# Mutating a nanobody against a deazaflavin-dependent oxidoreductase

A loop proline, next to a glutamate-bearing strand, marks the spot where the CDR1 and CDR3 loops of a 124-residue nanobody meet their target. That target is a nitroreductase family deazaflavin-dependent oxidoreductase from the Terrabacteria group.

Target sequence: MGLGSKLRIGWLYTINHSLNRLTGRWARQGSEHFSIVRTVGRKSGKTFETPIIVRPIEGGFVCELTYGPEVNWYRNLVAANGGEIVHNGVTTKIVGLEPMTTAEGIAAFTPFQRRVLRMLKRTHFVKLIAA

Starting nanobody: QVQLVESGGGLVQTGDSLRLSCAASGRSFSRWPLGWFRQAPGKERELVAAINSDGSDTYYADFAKGRFTISRDNAKNMLYLRMSSLKPEDTAVYYCAASLITDTIDEPRYYLYWGQGTQVTVSS

In silico complex, binder last:
Amino acid sequence: MGLGSKLRIGWLYTINHSLNRLTGRWARQGSEHFSIVRTVGRKSGKTFETPIIVRPIEGGFVCELTYGPEVNWYRNLVAANGGEIVHNGVTTKIVGLEPMTTAEGIAAFTPFQRRVLRMLKRTHFVKLIAA
Amino acid sequence: QVQLVESGGGLVQTGDSLRLSCAASGRSFSRWPLGWFRQAPGKERELVAAINSDGSDTYYADFAKGRFTISRDNAKNMLYLRMSSLKPEDTAVYYCAASLITDTIDEPRYYLYWGQGTQVTVSS
Repeated sequence: MGLGSKLRIGWLYTINHSLNRLTGRWARQGSEHFSIVRTVGRKSGKTFETPIIVRPIEGGFVCELTYGPEVNWYRNLVAANGGEIVHNGVTTKIVGLEPMTTAEGIAAFTPFQRRVLRMLKRTHFVKLIAA
Repeated sequence: QVQLVESGGGLVQTGDSLRLSCAASGRSFSRWPLGWFRQAPGKERELVAAINSDGSDTYYADFAKGRFTISRDNAKNMLYLRMSSLKPEDTAVYYCAASLITDTIDEPRYYLYWGQGTQVTVSS
């Protein structure tokens, strides 16, 4: 990972953190642009809520790993083999993860989101498997 | 939620061949890229070979090229590593692992599910 990539990741994290507070409110109000992932901390046992972008598909949700496997919500989901997604005001239990191809993952997103994902060359898609 | 169980390890002599097997259970085996890792005493775990979900692409570490062959049988939910021309430095615990990422099979940090490991010992 080069220096330019580290700086971009840091910048995206800062913007996403600010948006997380706003999008958390919108997700609880049923906004379809953002959702909340609810996880149990792997060390603390506490519940964390993180705004993320997911898209519903048959059997669960698609998520793109913008920040890679090092973010806490992802690691907590992996460690607990699940968690919860709040999307459009509905809480869904997540019981696992499985890989998705880029073609499968992108297809679940809106036309605007697909354009952004392709422009940023995002290729790391996963399925969050609903109970 | 992929469970992986390795088998086929053992004690062999320099120059021998050995085939490791990894039996997988769980849904969607054919979606998961798979890899073999190894860990010698006092060393970090390292990727040996990887194979994408349909078997069309493979990766081999430099020490494995020309000697080891990774393959998979999605109908039987099996992953294999055929090792030939074994050397004492190949002595390690070998692990089967599954990756969550389909387009990058040689990135160890995306391997999430691991078997318990099988010991391979190559004597002089």

Every structure and every effect on binding here comes from computation, not experiment. Residues are numbered sequentially along each chain, not by an antibody scheme. Each step mutates the working design, the best so far, and is compared with it.

## Step 1: R31->S

Is this binder improved by R31->S? It appears so: predicted binding is stronger.

In CDR1, arginine lies against target E98 and forms a salt bridge with E104, whereas serine only grazes target P99. Meanwhile, CDR3 gains contacts with target P69, E70 and H124, which may outweigh the lost charge pair. S31 enters the working design.

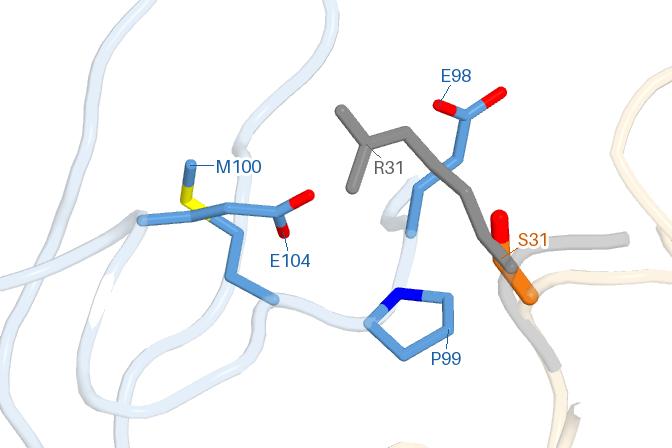
R31->S, with the old side chain in gray, the new one in orange, and target E98, P99, M100 and E104 in blue. The close-ups each come from a single predicted structure, whose polar contacts are dashed; only those that persist from model to model count as bonds in the text.

## Step 2: I101->T and T104->D

Does the variant with I101->T and T104->D lose or gain affinity? It is predicted to lose a great deal.

Both new CDR3 side chains hydrogen-bond to target H124, but the isoleucine's contact with target P69 disappears. The nanobody shifts, and its D103 loses hydrogen bonds to target T123 and H124. This step cannot apportion blame, and neither mutation is kept.

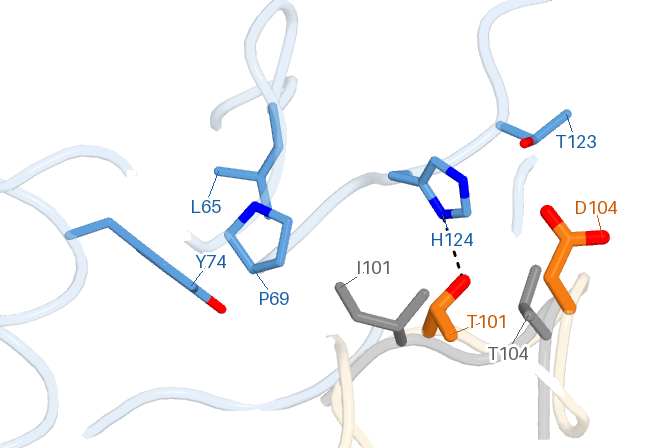
I101->T and T104->D near target P69, T123 and H124.

## Step 3: R109->E

Which better describes the R109->E variant, a stronger binder or a weaker one? A far weaker one, by prediction.

This CDR3 arginine forms a salt bridge with target E70, and its backbone hydrogen-bonds to target R75. Glutamate plausibly repels E70, although the variant cannot be placed reliably enough to check. R109 stays.

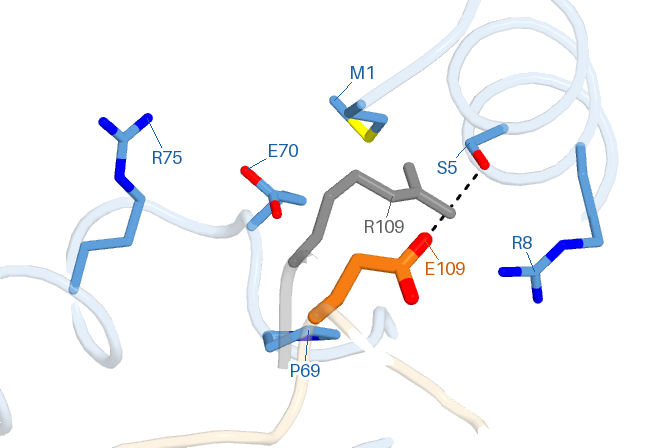
R109->E with target P69, E70 and R75.

## Step 4: W32->F

What is the verdict on W32->F: tighter, looser or the same? Much looser, as modelled.

The CDR1 tryptophan rests on target P99. Phenylalanine offers a smaller aromatic face, which may be insufficient in this particular sequence, but no dependable complex emerges to explain the loss. W32 stays.

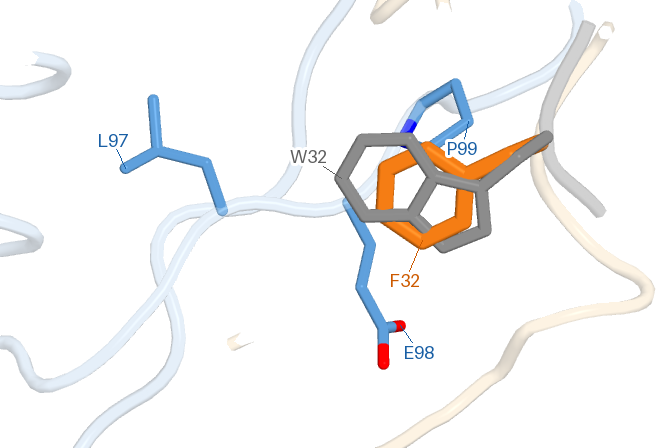
W32->F beside target L97, E98 and P99.

## Step 5: D103->E

Is D103->E predicted to strengthen or weaken binding? To weaken it.

The CDR3 aspartate hydrogen-bonds to target T123 and H124. The longer glutamate still touches T123 but bonds to target T102 instead, while binder I101 and R109 lose contacts with target P69 and E70, respectively. That trade seems unfavorable here, and D103 remains.

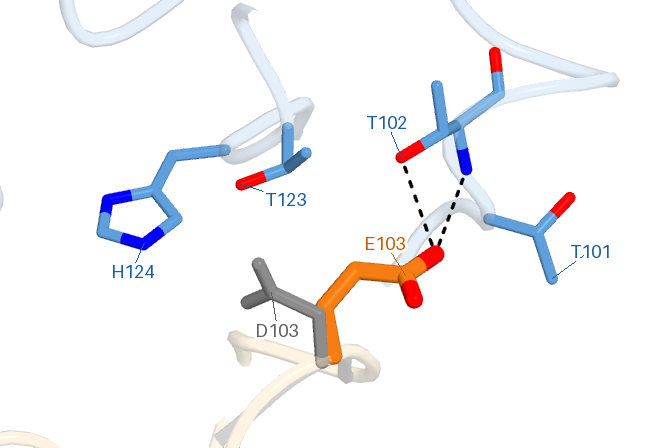
D103->E among target T101, T102, T123 and H124.

## Step 6: L112->D

Is the binder improved by L112->D? It appears not; predicted binding worsens sharply.

This CDR3 leucine nestles against target Y74, R75 and V78. With aspartate, no trustworthy bound arrangement is found. A short, charged group probably suits this largely nonpolar surface poorly, and leucine is retained.

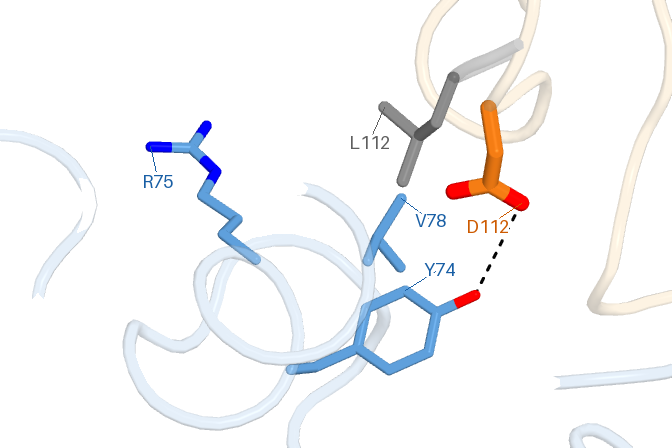
L112->D facing target Y74, R75 and V78.

## Step 7: I101->T

Does I101->T alone lose or gain affinity? It loses heavily in the prediction.

Threonine keeps the isoleucine's contact with target H124 but not P69. Binder D103 also swaps its bonds to target T123 and H124 for the backbone of target T102. This mutation thus suffices for a loss like that of step 2, suggesting that binder position 101 needs bulk. It is dropped.

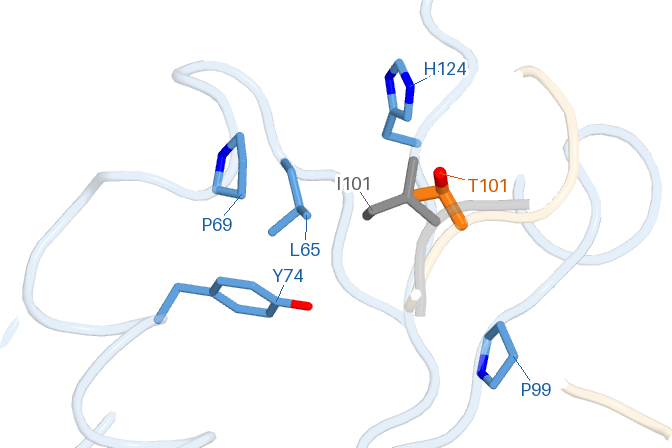
I101->T near target P69, Y74 and H124.

## Step 8: S31->R and I101->Y

Do S31->R and I101->Y make a stronger binder or a weaker one? A far stronger one, as computed.

Where serine skims target P99, arginine forms salt bridges with target E98 and E104. Tyrosine gives up the isoleucine's P69 contact, lies against target T123 and H124, and hydrogen-bonds to T123, while binder D103 loses its bonds there.

Both mutations join the working design, which now differs from the start only by I101->Y. Tyrosine therefore accounts for the gain over the start, perhaps by combining a broad ring with a hydroxyl. Whether arginine beats serine alongside it is untested.

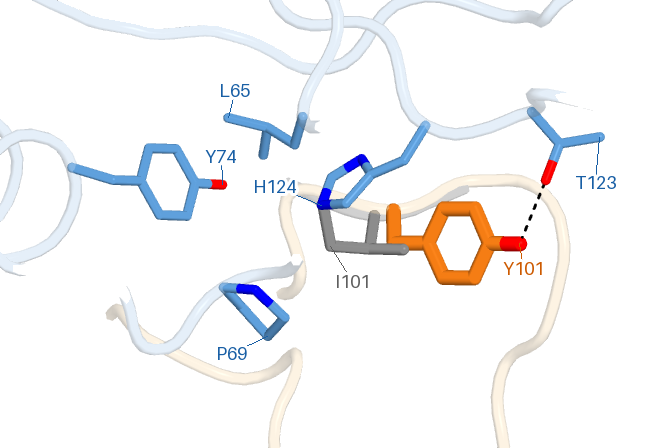
I101->Y near target P69, T123 and H124.

## Step 9: E107->K

Does E107->K give tighter, looser or the same binding? About the same, by prediction.

Neither side chain at this CDR3 position makes lasting contact with the target, which likely explains why reversing the charge matters so little. E107 stays.

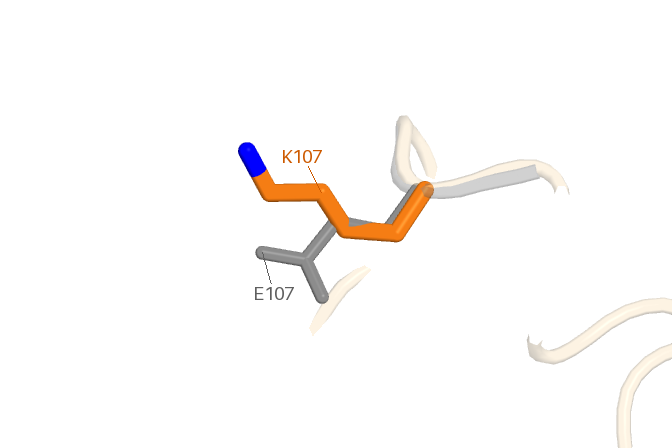
E107->K, with no target residue close enough to draw.

## Step 10: L100->H

Is L100->H expected to strengthen or weaken binding? To weaken it.

The CDR3 leucine sits among target Y74, L97, E98, P99 and V126. Histidine hydrogen-bonds to Y74 and touches target H124 but leaves the rest. The polar bond apparently cannot repay the lost nonpolar contact, and L100 stays.

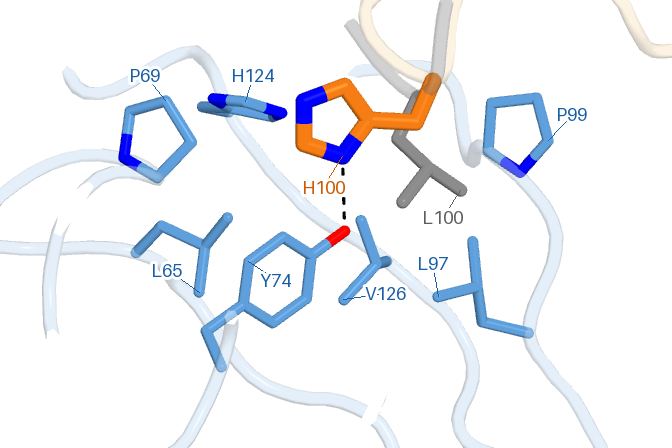
L100->H among target Y74, L97, P99, H124 and V126.

## Step 11: L112->D

Is the current working design improved by L112->D? It appears not; modelled binding is far worse.

This time aspartate is seen forming a salt bridge with target R75 and a hydrogen bond to Y74, but it lacks the leucine's contact with target V78. Stripping water from the carboxylate may cost more than these bonds return. Leucine again remains.

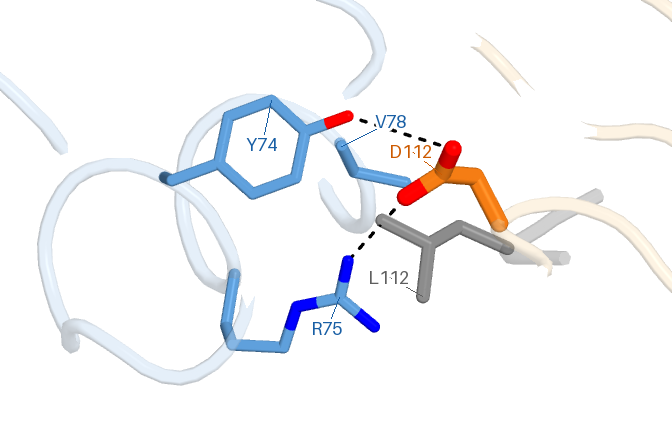
L112->D beside target Y74, R75 and V78.

## Step 12: W32->F, Y101->T and T104->D

Is affinity lost or gained with W32->F, Y101->T and T104->D? It is predicted to be lost.

Phenylalanine keeps target E98 and P99 but misses L97. Threonine keeps target H124 but loses T123, and aspartate adds a hydrogen bond to H124 from a previously unengaged position. Losing tyrosine is a plausible cause, though nothing here isolates it. None is kept.

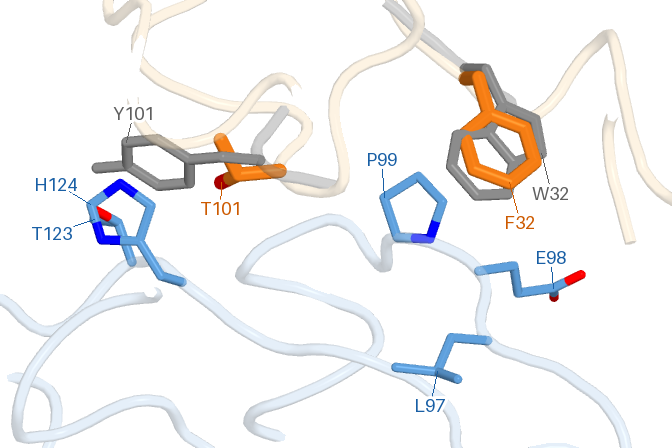
W32->F and Y101->T with target L97, E98, P99, T123 and H124.

## Step 13: L100->V, L112->F and Y113->R

Is the variant with L100->V, L112->F and Y113->R a stronger binder or a weaker one? A much weaker one, as computed.

The binder's leucines both touch target Y74, while its L112 and Y113 meet target V78. Shrinking one side chain, enlarging another and charging the third may spoil this nonpolar fit. No reliable complex shows which matters, and all are discarded.

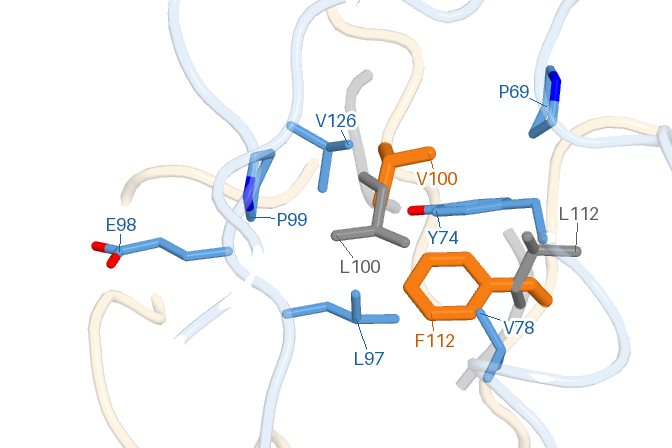
L100->V and L112->F around target Y74, V78, L97 and P99.

## Step 14: D103->S

What is the verdict on D103->S: tighter, looser or the same? Predicted binding is about the same.

Aspartate now merely leans on target T123, and serine replaces that contact with a hydrogen bond to target T102. The exchange seems even, and D103 stays.

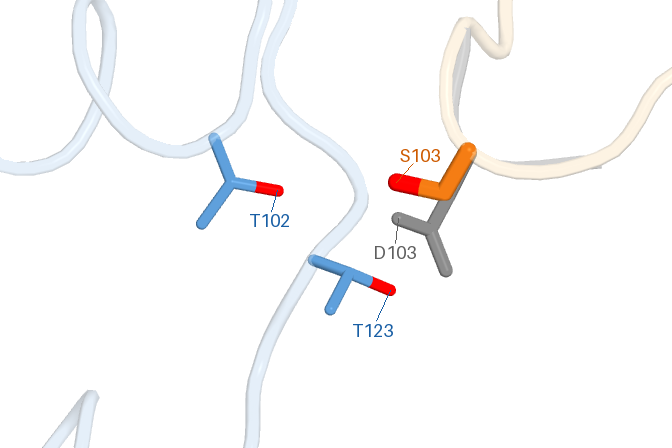
D103->S beside target T102 and T123.

## Step 15: W32->F, T102->R and D103->E

Are W32->F, T102->R and D103->E together predicted to strengthen or weaken binding? To strengthen it.

In CDR3, arginine gives up the threonine's hydrogen bond to the target M100 backbone but stretches along target P99, M100 and T101. Glutamate leaves target T123 to hydrogen-bond with the side chain and backbone of target T102. Phenylalanine loses target L97, while binder R27 reaches target I129 and binder R31 bonds to the target P99 backbone.

All three are carried forward. W32->F and D103->E each hurt alone in an earlier design, so context seems to matter, and no single mutation earns the credit.

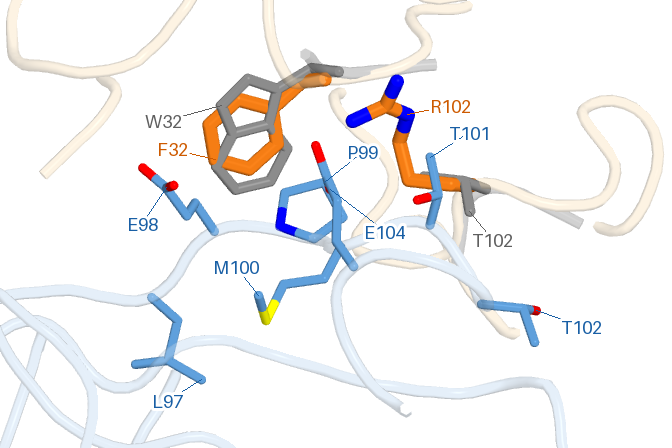
T102->R and W32->F along target L97, E98, P99, M100 and T101.

## Step 16: D57->K, R102->T and R109->G

Is the binder improved by D57->K, R102->T and R109->G? It appears not; predicted binding worsens.

Position 57, in CDR2, has no steady target partner either way. Threonine regains the bond to the target M100 backbone but no longer lies against that residue. Glycine only brushes target P69 and E70, where binder R109 rests on P69. Losing either arginine could be responsible, and the working design stands.

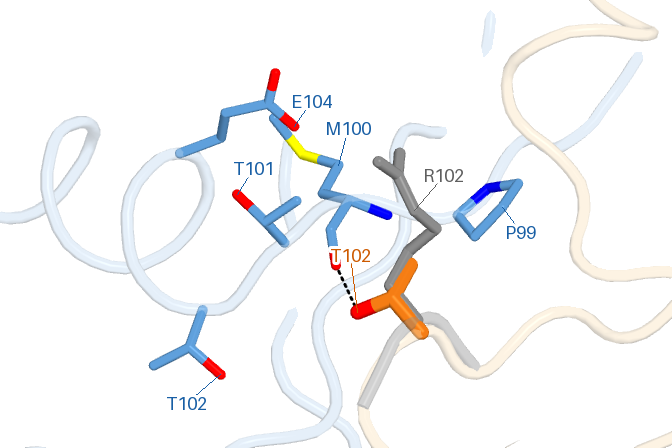
R102->T beside target P99, M100 and T101.

## The resulting design

The best design overall comes from step 15. It carries W32->F, I101->Y, T102->R and D103->E, and is predicted to bind far better than the start.

Final sequence: QVQLVESGGGLVQTGDSLRLSCAASGRSFSRFPLGWFRQAPGKERELVAAINSDGSDTYYADFAKGRFTISRDNAKNMLYLRMSSLKPEDTAVYYCAASLYRETIDEPRYYLYWGQGTQVTVSS

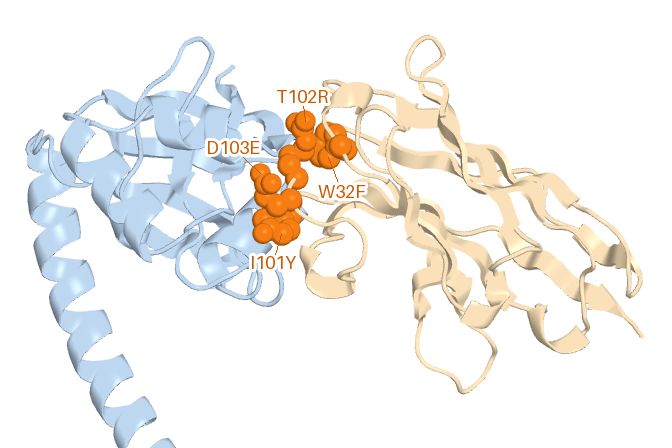
The whole final complex, with the target in pale blue, the binder in pale orange, and side chains that differ from the start as orange spheres.

## What this target wants

The predictions favor a CDR3 with leucine at 100 against target Y74, L97 and P99, leucine at 112 against target Y74 and V78, and tyrosine at 101 against target T123 and H124. They also favor keeping binder R109 near target P69 and E70.

In CDR1, an aromatic residue at 32 covers target P99, while R31 pairs with target E98 and E104, although serine does better there in the starting sequence. Binder F32, R102 and E103 are supported only as a set.

The predictions argue against threonine at binder position 101, histidine at 100, and acidic side chains at 109 or 112. On this surface, a new polar bond seldom appears to make up for lost nonpolar contact at positions 100, 101 and 112.